Designing a nanobody against phosphinothricin acetyltransferase

The surface that this nanobody covers on bacterial phosphinothricin acetyltransferase is made of several strands, a short loop and one side of a helix. The loop displays a phenylalanine next to a run of acidic residues, while the strand near the start of the chain offers a leucine and an arginine.

Target sequence: MLVRTISDEDVNSITEIYNYYISETLATFETEIIIPNDMSERISKVKSNNLPWIVAEDDFGHVIGYAYATKWRERFAYRFSVEITVYLSATSTNKGAGTSLYKALFAELKLRNMHSVIGGITLPNAASVALHEKFGMVKVAHFKEVGFKNNQWLDVGYWQGAIPH

Starting nanobody sequence: EVQLVESGGGLVQAGGFLRLSCELRGSTFDNQTFAWFRQAPGKEREFVAGMSDTTEYAEFVKGRFTISRDNAKSTVYLQMSSLKPEDTAIYFCARRQVVRDGVLYRAEWYWGRGTQVTVSS

Folding the sequences together gives this model.
């Protein structure tokens, strides 16, 4: 397993990973699948904000997961705060891809002088909670029934940590 | 200079077999990741088989193709059997290139020139 910078060739694979979560899970509140051009625009926005988008690949260059950061909020005072996101291929058997992606993501954010890191998690999701807490993040908010997908109300929790300096 | 030199392509009847060879020149062969890709007319290049510490095969070739290596000859092979007309393509040997880029890596395929395989019905 290799963790590397995103390239243009990854867009189709990343779109396939994300569309699985749209159609088969509650992990994202999007309800309609997207096309690769939509994903490419999202990647370009992250890059234009000088924020990282990284991928994990198997030995043969197949993308098995990705992670990225976005601005927490648009107002200038938030410029050192980011939201982080990770998705893993549903067909992957590589354990530890989430840990490897977040380890690299935190290192990239440190290089960019980021301070606060926030992760939103649709609950319940024990695996995602464990991953975020492994990186020293703590739960700071719980929003009850703020999402509605697949005919059910869904809670969102927020975890927060800091980039060590 | 690093080179990947493919050979062994040609014209074969459906149901036949071919063995493709790929010699790595000008670089260390051991502990490298190699793959075979193919590109049919009007289609994008697609993964066929790969070899590292493990092997992987595309679903459309499962059970028909075998990837192997000979470290003494710095050569990767693709043994192709039960060939079908839809296997007609240019077959490319590739090596995974990994370069440090700060705390991350950049990775891409280093491509050979390709060898033509044509399967007649």
């Amino acid at each position: 397993m290799l963790v590397r910078t995103i390239s243009d060739e990854d867009v189709n694979s990343i779109t396939e990973i994300y569309n699985y979560y749209i159609s088969e899970t509650l992990a994202t509140f999007e309800t309609e699948i997207i096309i690769p051009n939509d994903m490419s625009e999202r990647i370009s926005k992250v890059k234009s904000n000088n924020l990282p988008w990284i991928v994990a690949e198997d030995d043969f260059g197949h993308v098995i997961g990705y992670a990225y950061a976005t601005k927490w909020r648009e107002r200038f005072a938030y410029r050192f705060s980011v939201e982080i996101t990770v998705y893993l291929s549903a067909t992957s058997t590589n354990k530890g891809a989430g840990t490897s992606l977040y380890k690299a993501l935190f290192a990239e954010l440190k290089l960019r002088n980021m301070h606060s890191v926030i992760g939103g998690i649709t609950l319940p999701n024990a695996a995602s909670v464990a991953l975020h807490e492994k990186f020293g993040m703590v739960k700071v908010a719980h929003f009850k029934e703020v999402g509605f997908k697949n005919n059910q109300w869904l809670d969102v929790g927020y975890w927060q940590g800091a980039i060590p300096h | 200079e690093v080179q990947l030199v493919e050979s062994g392509g040609g014209l074969v009847q459906a149901g036949g077999f071919l063995r493709l060879s790929c010699e790595l020149r000008g670089s260390t062969f051991d502990n490298q990741t190699f793959a075979w890709f193919r590109q049919a007319p009007g289609k994008e290049r697609e993964f066929v088989a790969g070899m590292s510490d493990t092997t992987e095969y595309a679903e459309f070739v499962k059970g028909r193709f075998t990837i192997s290596r000979d470290n003494a000859k710095s050569t990767v092979y693709l043994q192709m059997s039960s060939l079908k007309p839809e296997d007609t393509a240019i077959y490319f040997c590739a090596r995974r290139q990994v370069v440090r880029d700060g705390v991350l890596y950049r990775a891409e395929w280093y491509w050979g020139r390709g060898t033509q395989v044509t399967v007649s019905s």

Residues are numbered sequentially along each chain, without an antibody numbering scheme. In the starting model, binder residues T33, F47, S52, E56 and W109 gather around target F60 in the loop. The binder's third hypervariable loop, CDR3, also reaches target L2, I54 and E57 in the strands and target A107, E108 and L111 in the helix.

All structures and binding outcomes here are computational estimates, and none has been measured. Each variant is made from the best design so far, called the reference, and is compared with it.

1. What happens when W109P puts a proline in place of the tryptophan in the binder's CDR3? Prediction: a large loss. In the reference, W109 rests against target F60, but the variant cannot be placed on the target with confidence. Proline removes a broad aromatic surface and constrains the backbone, and either effect could be responsible. The starting design remains the reference.

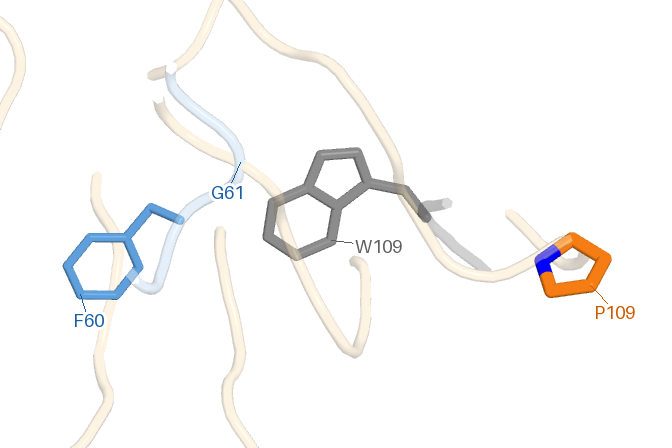
W109P is laid onto the reference pose near target F60 and G61, with the old side chain in gray, the new one in orange and target residues in blue. The close-ups each come from a single predicted structure, whose polar contacts are dashed; the text goes by what most predictions agree on, which may be fewer bonds.

2. How does R96N, which makes a charged CDR3 residue shorter and neutral, compare? Prediction: it comes out far behind. Binder R96 forms a salt bridge with target E57, although it also lies near the positive charge of target R4. No reliable pose emerges with asparagine, which suggests that the bridge matters more than any relief from repulsion. The mutation is dropped.

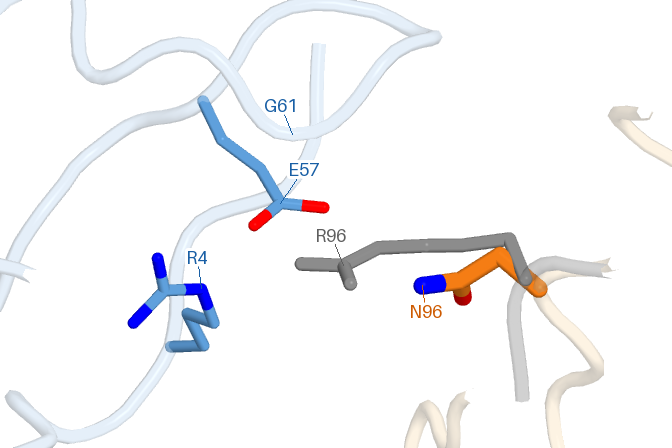
R96N is overlaid on the reference pose beside target R4, E57 and G61.

3. What if the same binder position stays positive, with R96K? Prediction: the variant is far inferior by the score. Lysine could in principle pair with target E57, yet its binding arrangement is uncertain. Charge alone seems insufficient, perhaps because the bridge depends on arginine's longer reach and its flat, hydrogen-bonding guanidinium group. R96 stays.

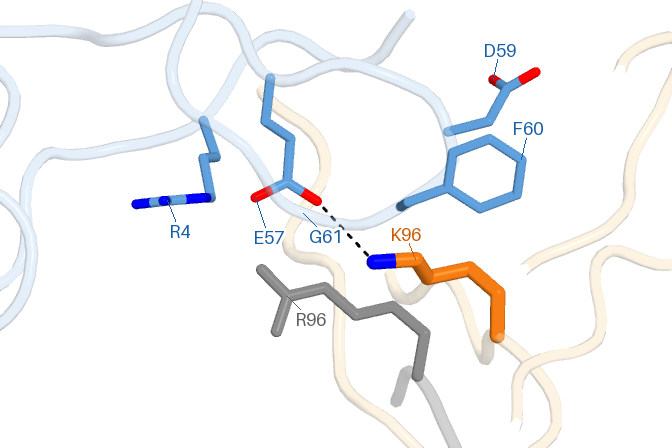
R96K is shown with target R4, E57, D59, F60 and G61.

4. How do the CDR3 mutations R96G and V103L fare together? Prediction: the pair is computed to be strongly unfavorable. Glycine has no side chain to reach target E57, and leucine enlarges a residue that lies against target A107, E108 and L111 on the helix. The new contacts cannot be trusted. Given the earlier variants, losing R96 could account for the result, so V103L cannot be judged separately. Neither is kept.

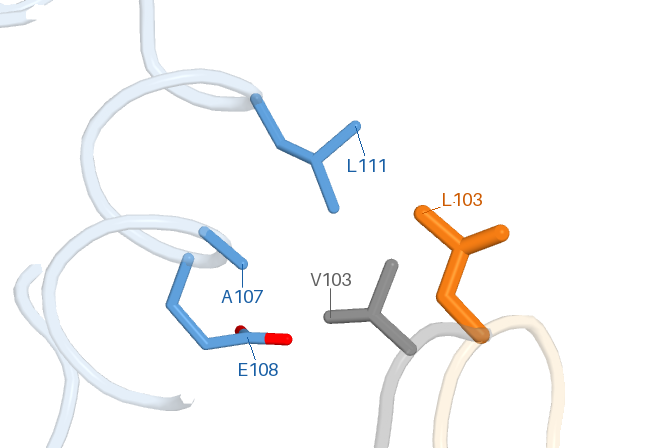
V103L is placed on the reference pose next to target A107, E108 and L111.

5. What follows from pairing T54L in the binder's CDR2 with A107V in its CDR3? Prediction: a large loss. Binder T54 only grazes target F60, and binder A107 has marginal contact with target L2, R4 and E57. Both replacements add hydrophobic bulk, and the model finds no dependable placement. Crowding is possible, but such light contacts do not establish a cause. The reference is unchanged.

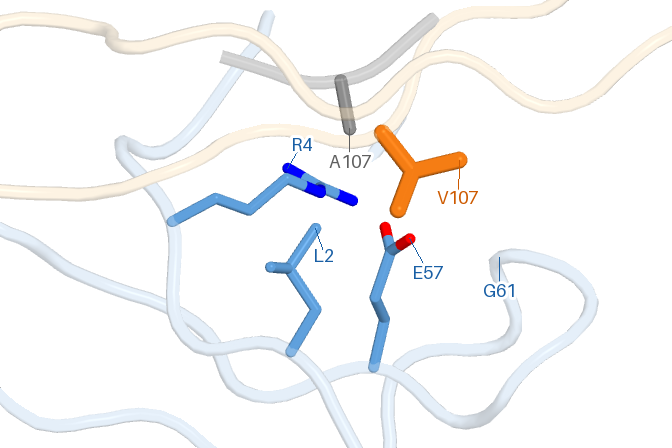
Binder A107V is superimposed on the reference pose with target L2, R4, E57 and G61.

6. What does an aromatic ring do in CDR2, introduced by G50F? Prediction: it is expected to reduce affinity sharply. Binder G50 lies just within reach of target F60. Two phenylalanines can pack well together, but this variant has no convincing pose, so the added ring may occupy space that the target's ring needs. Glycine is retained.

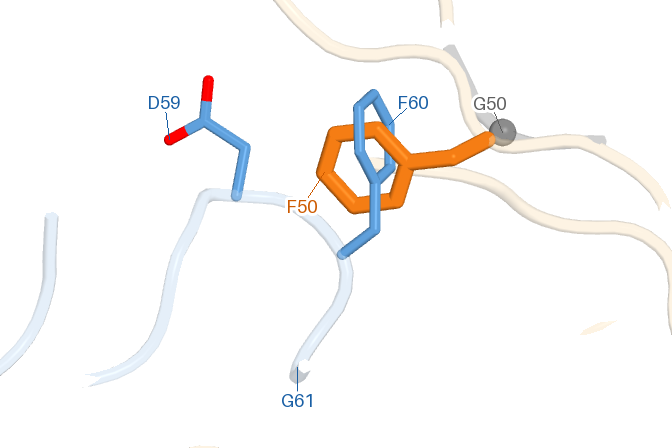
G50F is laid onto the reference pose by target D59, F60 and G61.

7. Where does G50T, combined with Y105L in CDR3, leave the design? Prediction: far behind the reference. Threonine adds a branched side chain beside target F60, while leucine replaces the tyrosine that lies against target L2. The resulting complex is too uncertain to read. A shortage of room at binder position 50 would fit both substitutions there, though Y105L may also contribute. Both are discarded.

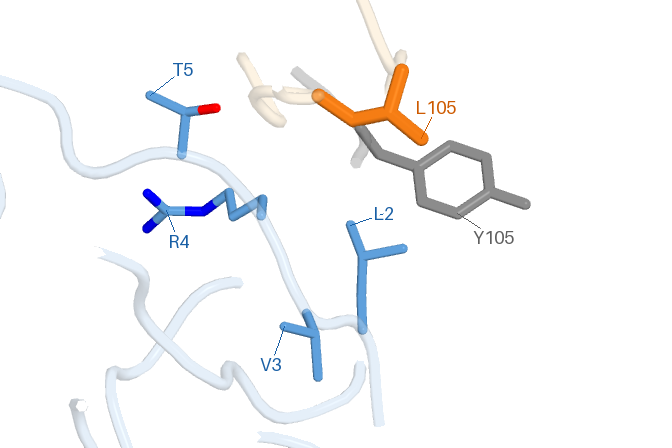
Y105L is overlaid on the reference pose alongside target L2, V3, R4 and T5.

8. What is the effect of S52D in CDR2 together with W109Y in CDR3? Prediction: the combination is computed to be highly unfavorable. Binder S52 hydrogen-bonds to target D59 and touches target F60, which binder W109 also contacts. The variant yields no trustworthy pose. Aspartate may repel target D59, and tyrosine may cover target F60 less fully, but the two effects cannot be separated. The starting design still stands.

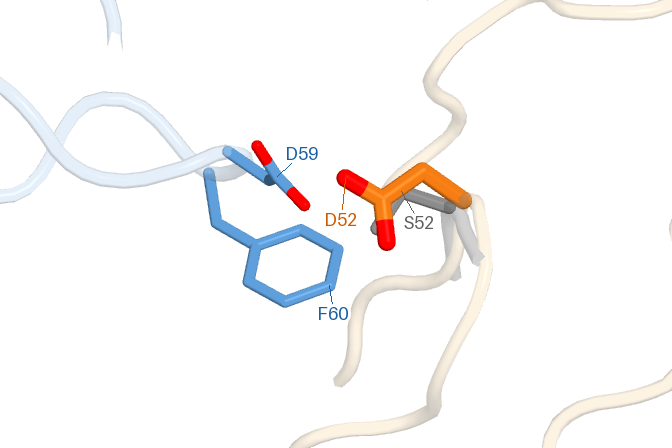
S52D is set on the reference pose near target D59 and F60.

9. How does the design respond to Y105S, which exchanges a CDR3 aromatic residue for a small polar one? Prediction: a large gain. Serine keeps the contact with target L2, and its backbone now hydrogen-bonds to the backbone of target V3. The smaller side chain plausibly lets CDR3 settle against the strand. Elsewhere, binder L104 gains contact with target R4, binder V103 trades target E108 for target A104, and binder R96 no longer sits close to the like charge of target R4. This variant becomes the reference.

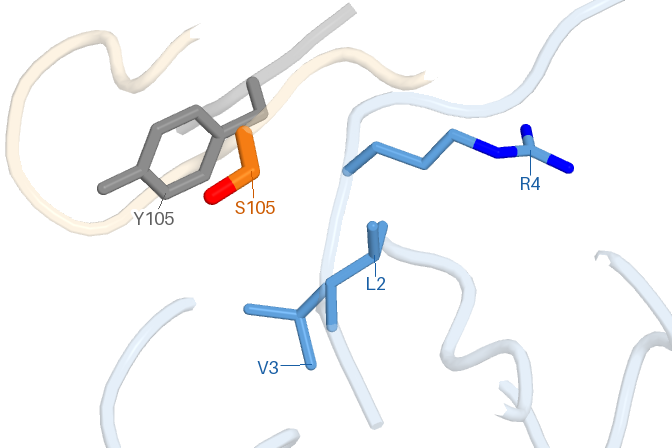
Y105S is shown with target L2, V3 and R4.

10. What comes of making D101L and A107G together in the binder's CDR3? Prediction: the variant comes out ahead. Position 101 has no consistent target contact as either aspartate or leucine. Binder A107 brushes target L2 and E57, whereas glycine brushes only L2. Binder V103 also loses contact with target A104, and binder L104 with target E108. These contacts do not explain the gain, and neither mutation can take the credit alone. Both enter the reference.

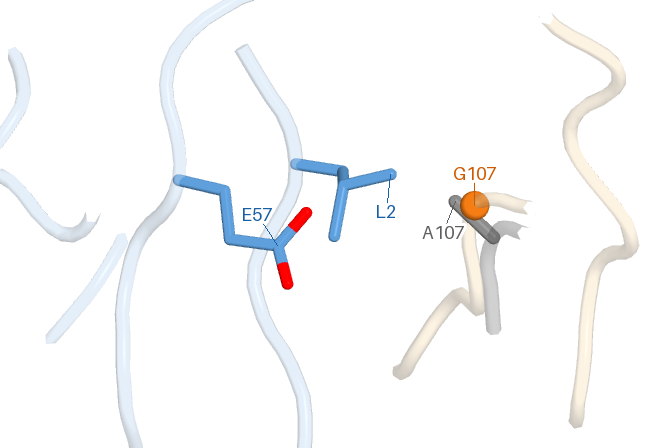
Binder A107G appears beside target L2 and E57.

11. On this new reference, what does the CDR3 mutation R96Y do? Prediction: it is expected to reduce affinity greatly. Tyrosine is large and can form hydrogen bonds, but it lacks the charge for a salt bridge with target E57, and the variant has no well-defined pose. Together with the other replacements, this points to a specific need for arginine, which is kept.

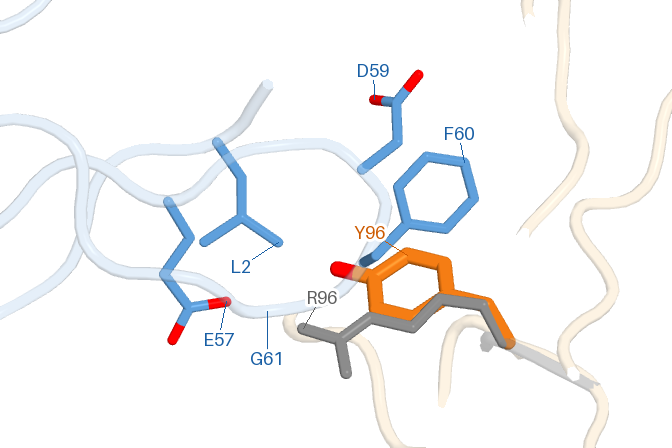
R96Y is superimposed on the reference pose among target L2, E57, D59, F60 and G61.

12. How does S52Y, which carries a CDR2 hydroxyl out onto an aromatic ring, compare? Prediction: it is far inferior by the score. Serine fits against target D59 and F60 while hydrogen-bonding to D59. With tyrosine the binder cannot be docked reliably, probably because the ring is too bulky for that close approach. The mutation is set aside.

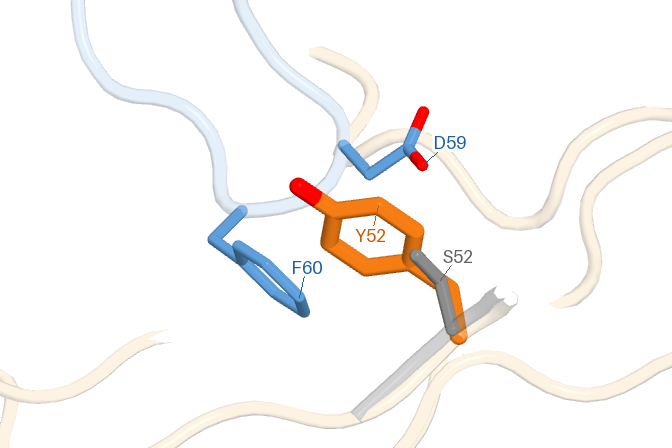
S52Y is placed on the reference pose with target D59 and F60.

13. What about an amide at that binder position, through S52N? Prediction: essentially no change. Asparagine preserves the hydrogen bond to target D59 but gives up the packing against D59 and F60, while binder V103 regains contact with target A104. A compact, neutral hydrogen-bond donor appears to be enough here. With no clear advantage to asparagine, the reference keeps serine.

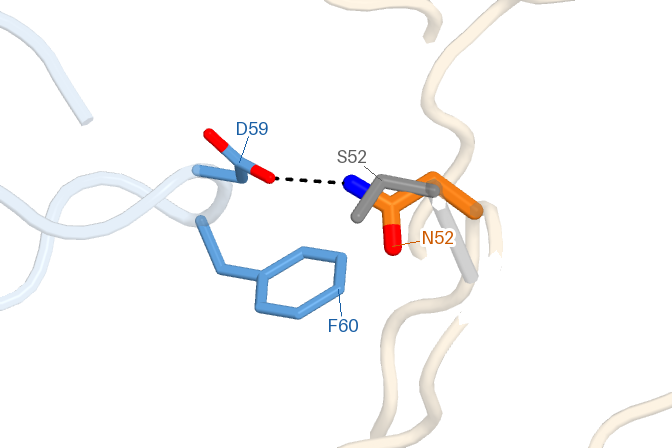
S52N is shown next to target D59 and F60.

14. And how does S52P fare at the same site? Prediction: a large loss. Proline cannot donate the hydrogen bond that serine offers target D59, and it may also distort CDR2. No credible pose is available to distinguish these explanations. Serine again stays.

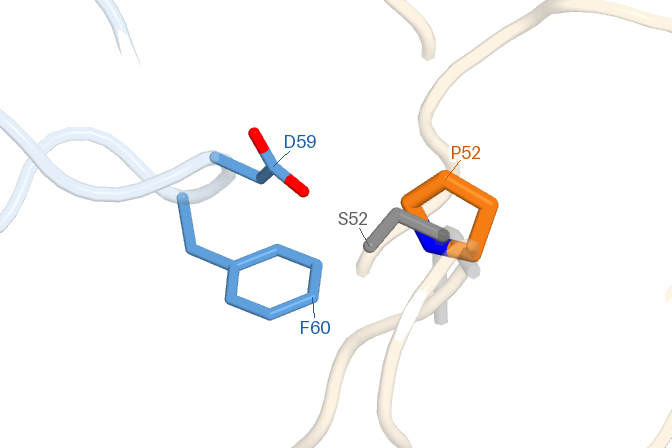
S52P is overlaid on the reference pose beside target D59 and F60.

15. What happens when R106K exchanges one positive CDR3 residue for another? Prediction: the variant is about level with the reference. Both side chains make only glancing contact with target L2. Unlike binder R96, this arginine has no salt bridge to the target, which may be why the same exchange is tolerated here. It is not carried forward.

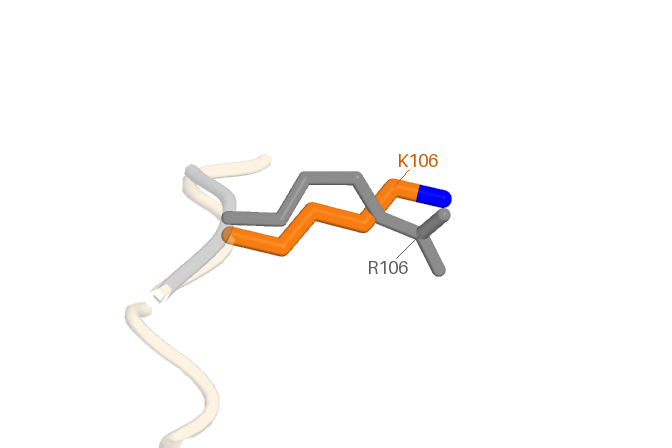
R106K is shown with no target residue close enough to be drawn.

16. What does reversing a CDR2 charge with E56K bring? Prediction: it is expected to enhance affinity. Binder E56 sits near the like charge of target D58, and lysine forms a salt bridge with that residue instead. It retains the contact with target F60 and a hydrogen bond to target H62, and now packs against H62 as well. Binder V103 also recovers its contact with target A104. Turning repulsion into attraction is the likeliest reason for the gain, and K56 joins the reference.

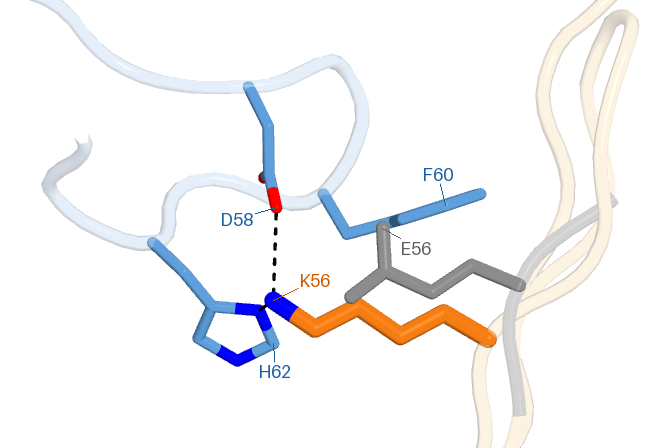
E56K is shown with target D58, F60 and H62.

17. How do S105N and G107R act together in the binder's CDR3? Prediction: they come out far behind. Where binder G107 only skims target L2, arginine packs against it and forms a salt bridge with target D59. However, N105 lacks serine's backbone hydrogen bond to target V3 and merely grazes target L2 and R4. Binder V98 also loses its packing with target L2, and binder L104 with target I54. The new bridge apparently cannot offset a looser fit along the strands, although neither mutation can be blamed alone. Neither is adopted.

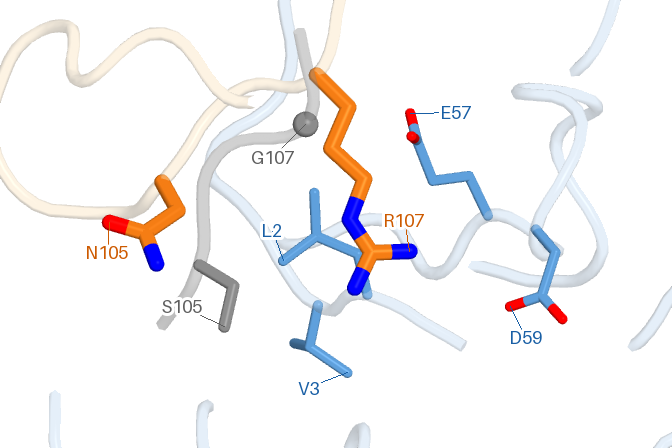
Binder G107R and S105N are shown with target L2, V3, E57 and D59.

The best design overall is variant 16, which carries E56K, D101L, Y105S and A107G. It comes out far ahead of the starting nanobody in the prediction, and its interface is modelled with confidence.

Final nanobody sequence: EVQLVESGGGLVQAGGFLRLSCELRGSTFDNQTFAWFRQAPGKEREFVAGMSDTTKYAEFVKGRFTISRDNAKSTVYLQMSSLKPEDTAIYFCARRQVVRLGVLSRGEWYWGRGTQVTVSS

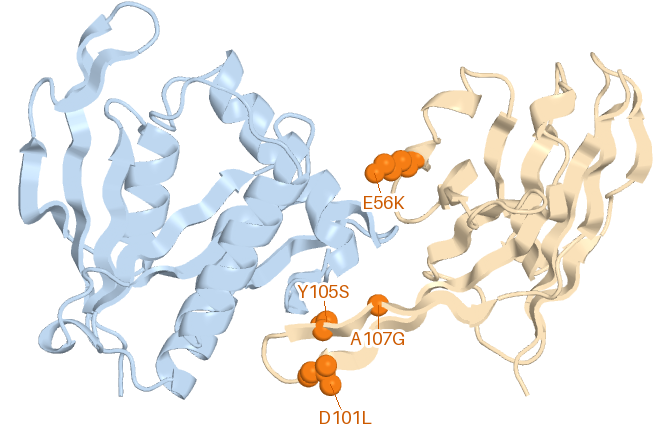
The whole final complex is shown with the target in pale blue, the binder in pale orange and the side chains that differ from the start as orange spheres.

Against this target, the predictions favor a binder that surrounds target F60 while leaving it room. Binder T33, S52, K56 and the aromatic F47 and W109 supply that packing, with glycine preferred at position 50. Each neighboring acidic residue has a suitable partner: arginine at binder position 96 for target E57, lysine at 56 for target D58, and a small neutral donor, serine or asparagine, at 52 for target D59.

Along the strands and helix, the predictions favor a close-fitting CDR3. Hydrophobic binder residues do much of this work, with V98 on target L2, L104 on target V3, R4 and I54, and V103 on target A104 and A107. Serine at binder position 105 suits backbone pairing with target V3, while binder L101 and G107 are supported only as a pair. The predictions argue against replacing binder R96, even with lysine, against bulky rings at 50 or 52, against proline at 52 or 109, and against an acidic residue facing target D58. They also disfavor gaining a salt bridge at the cost of CDR3's fit along the strands.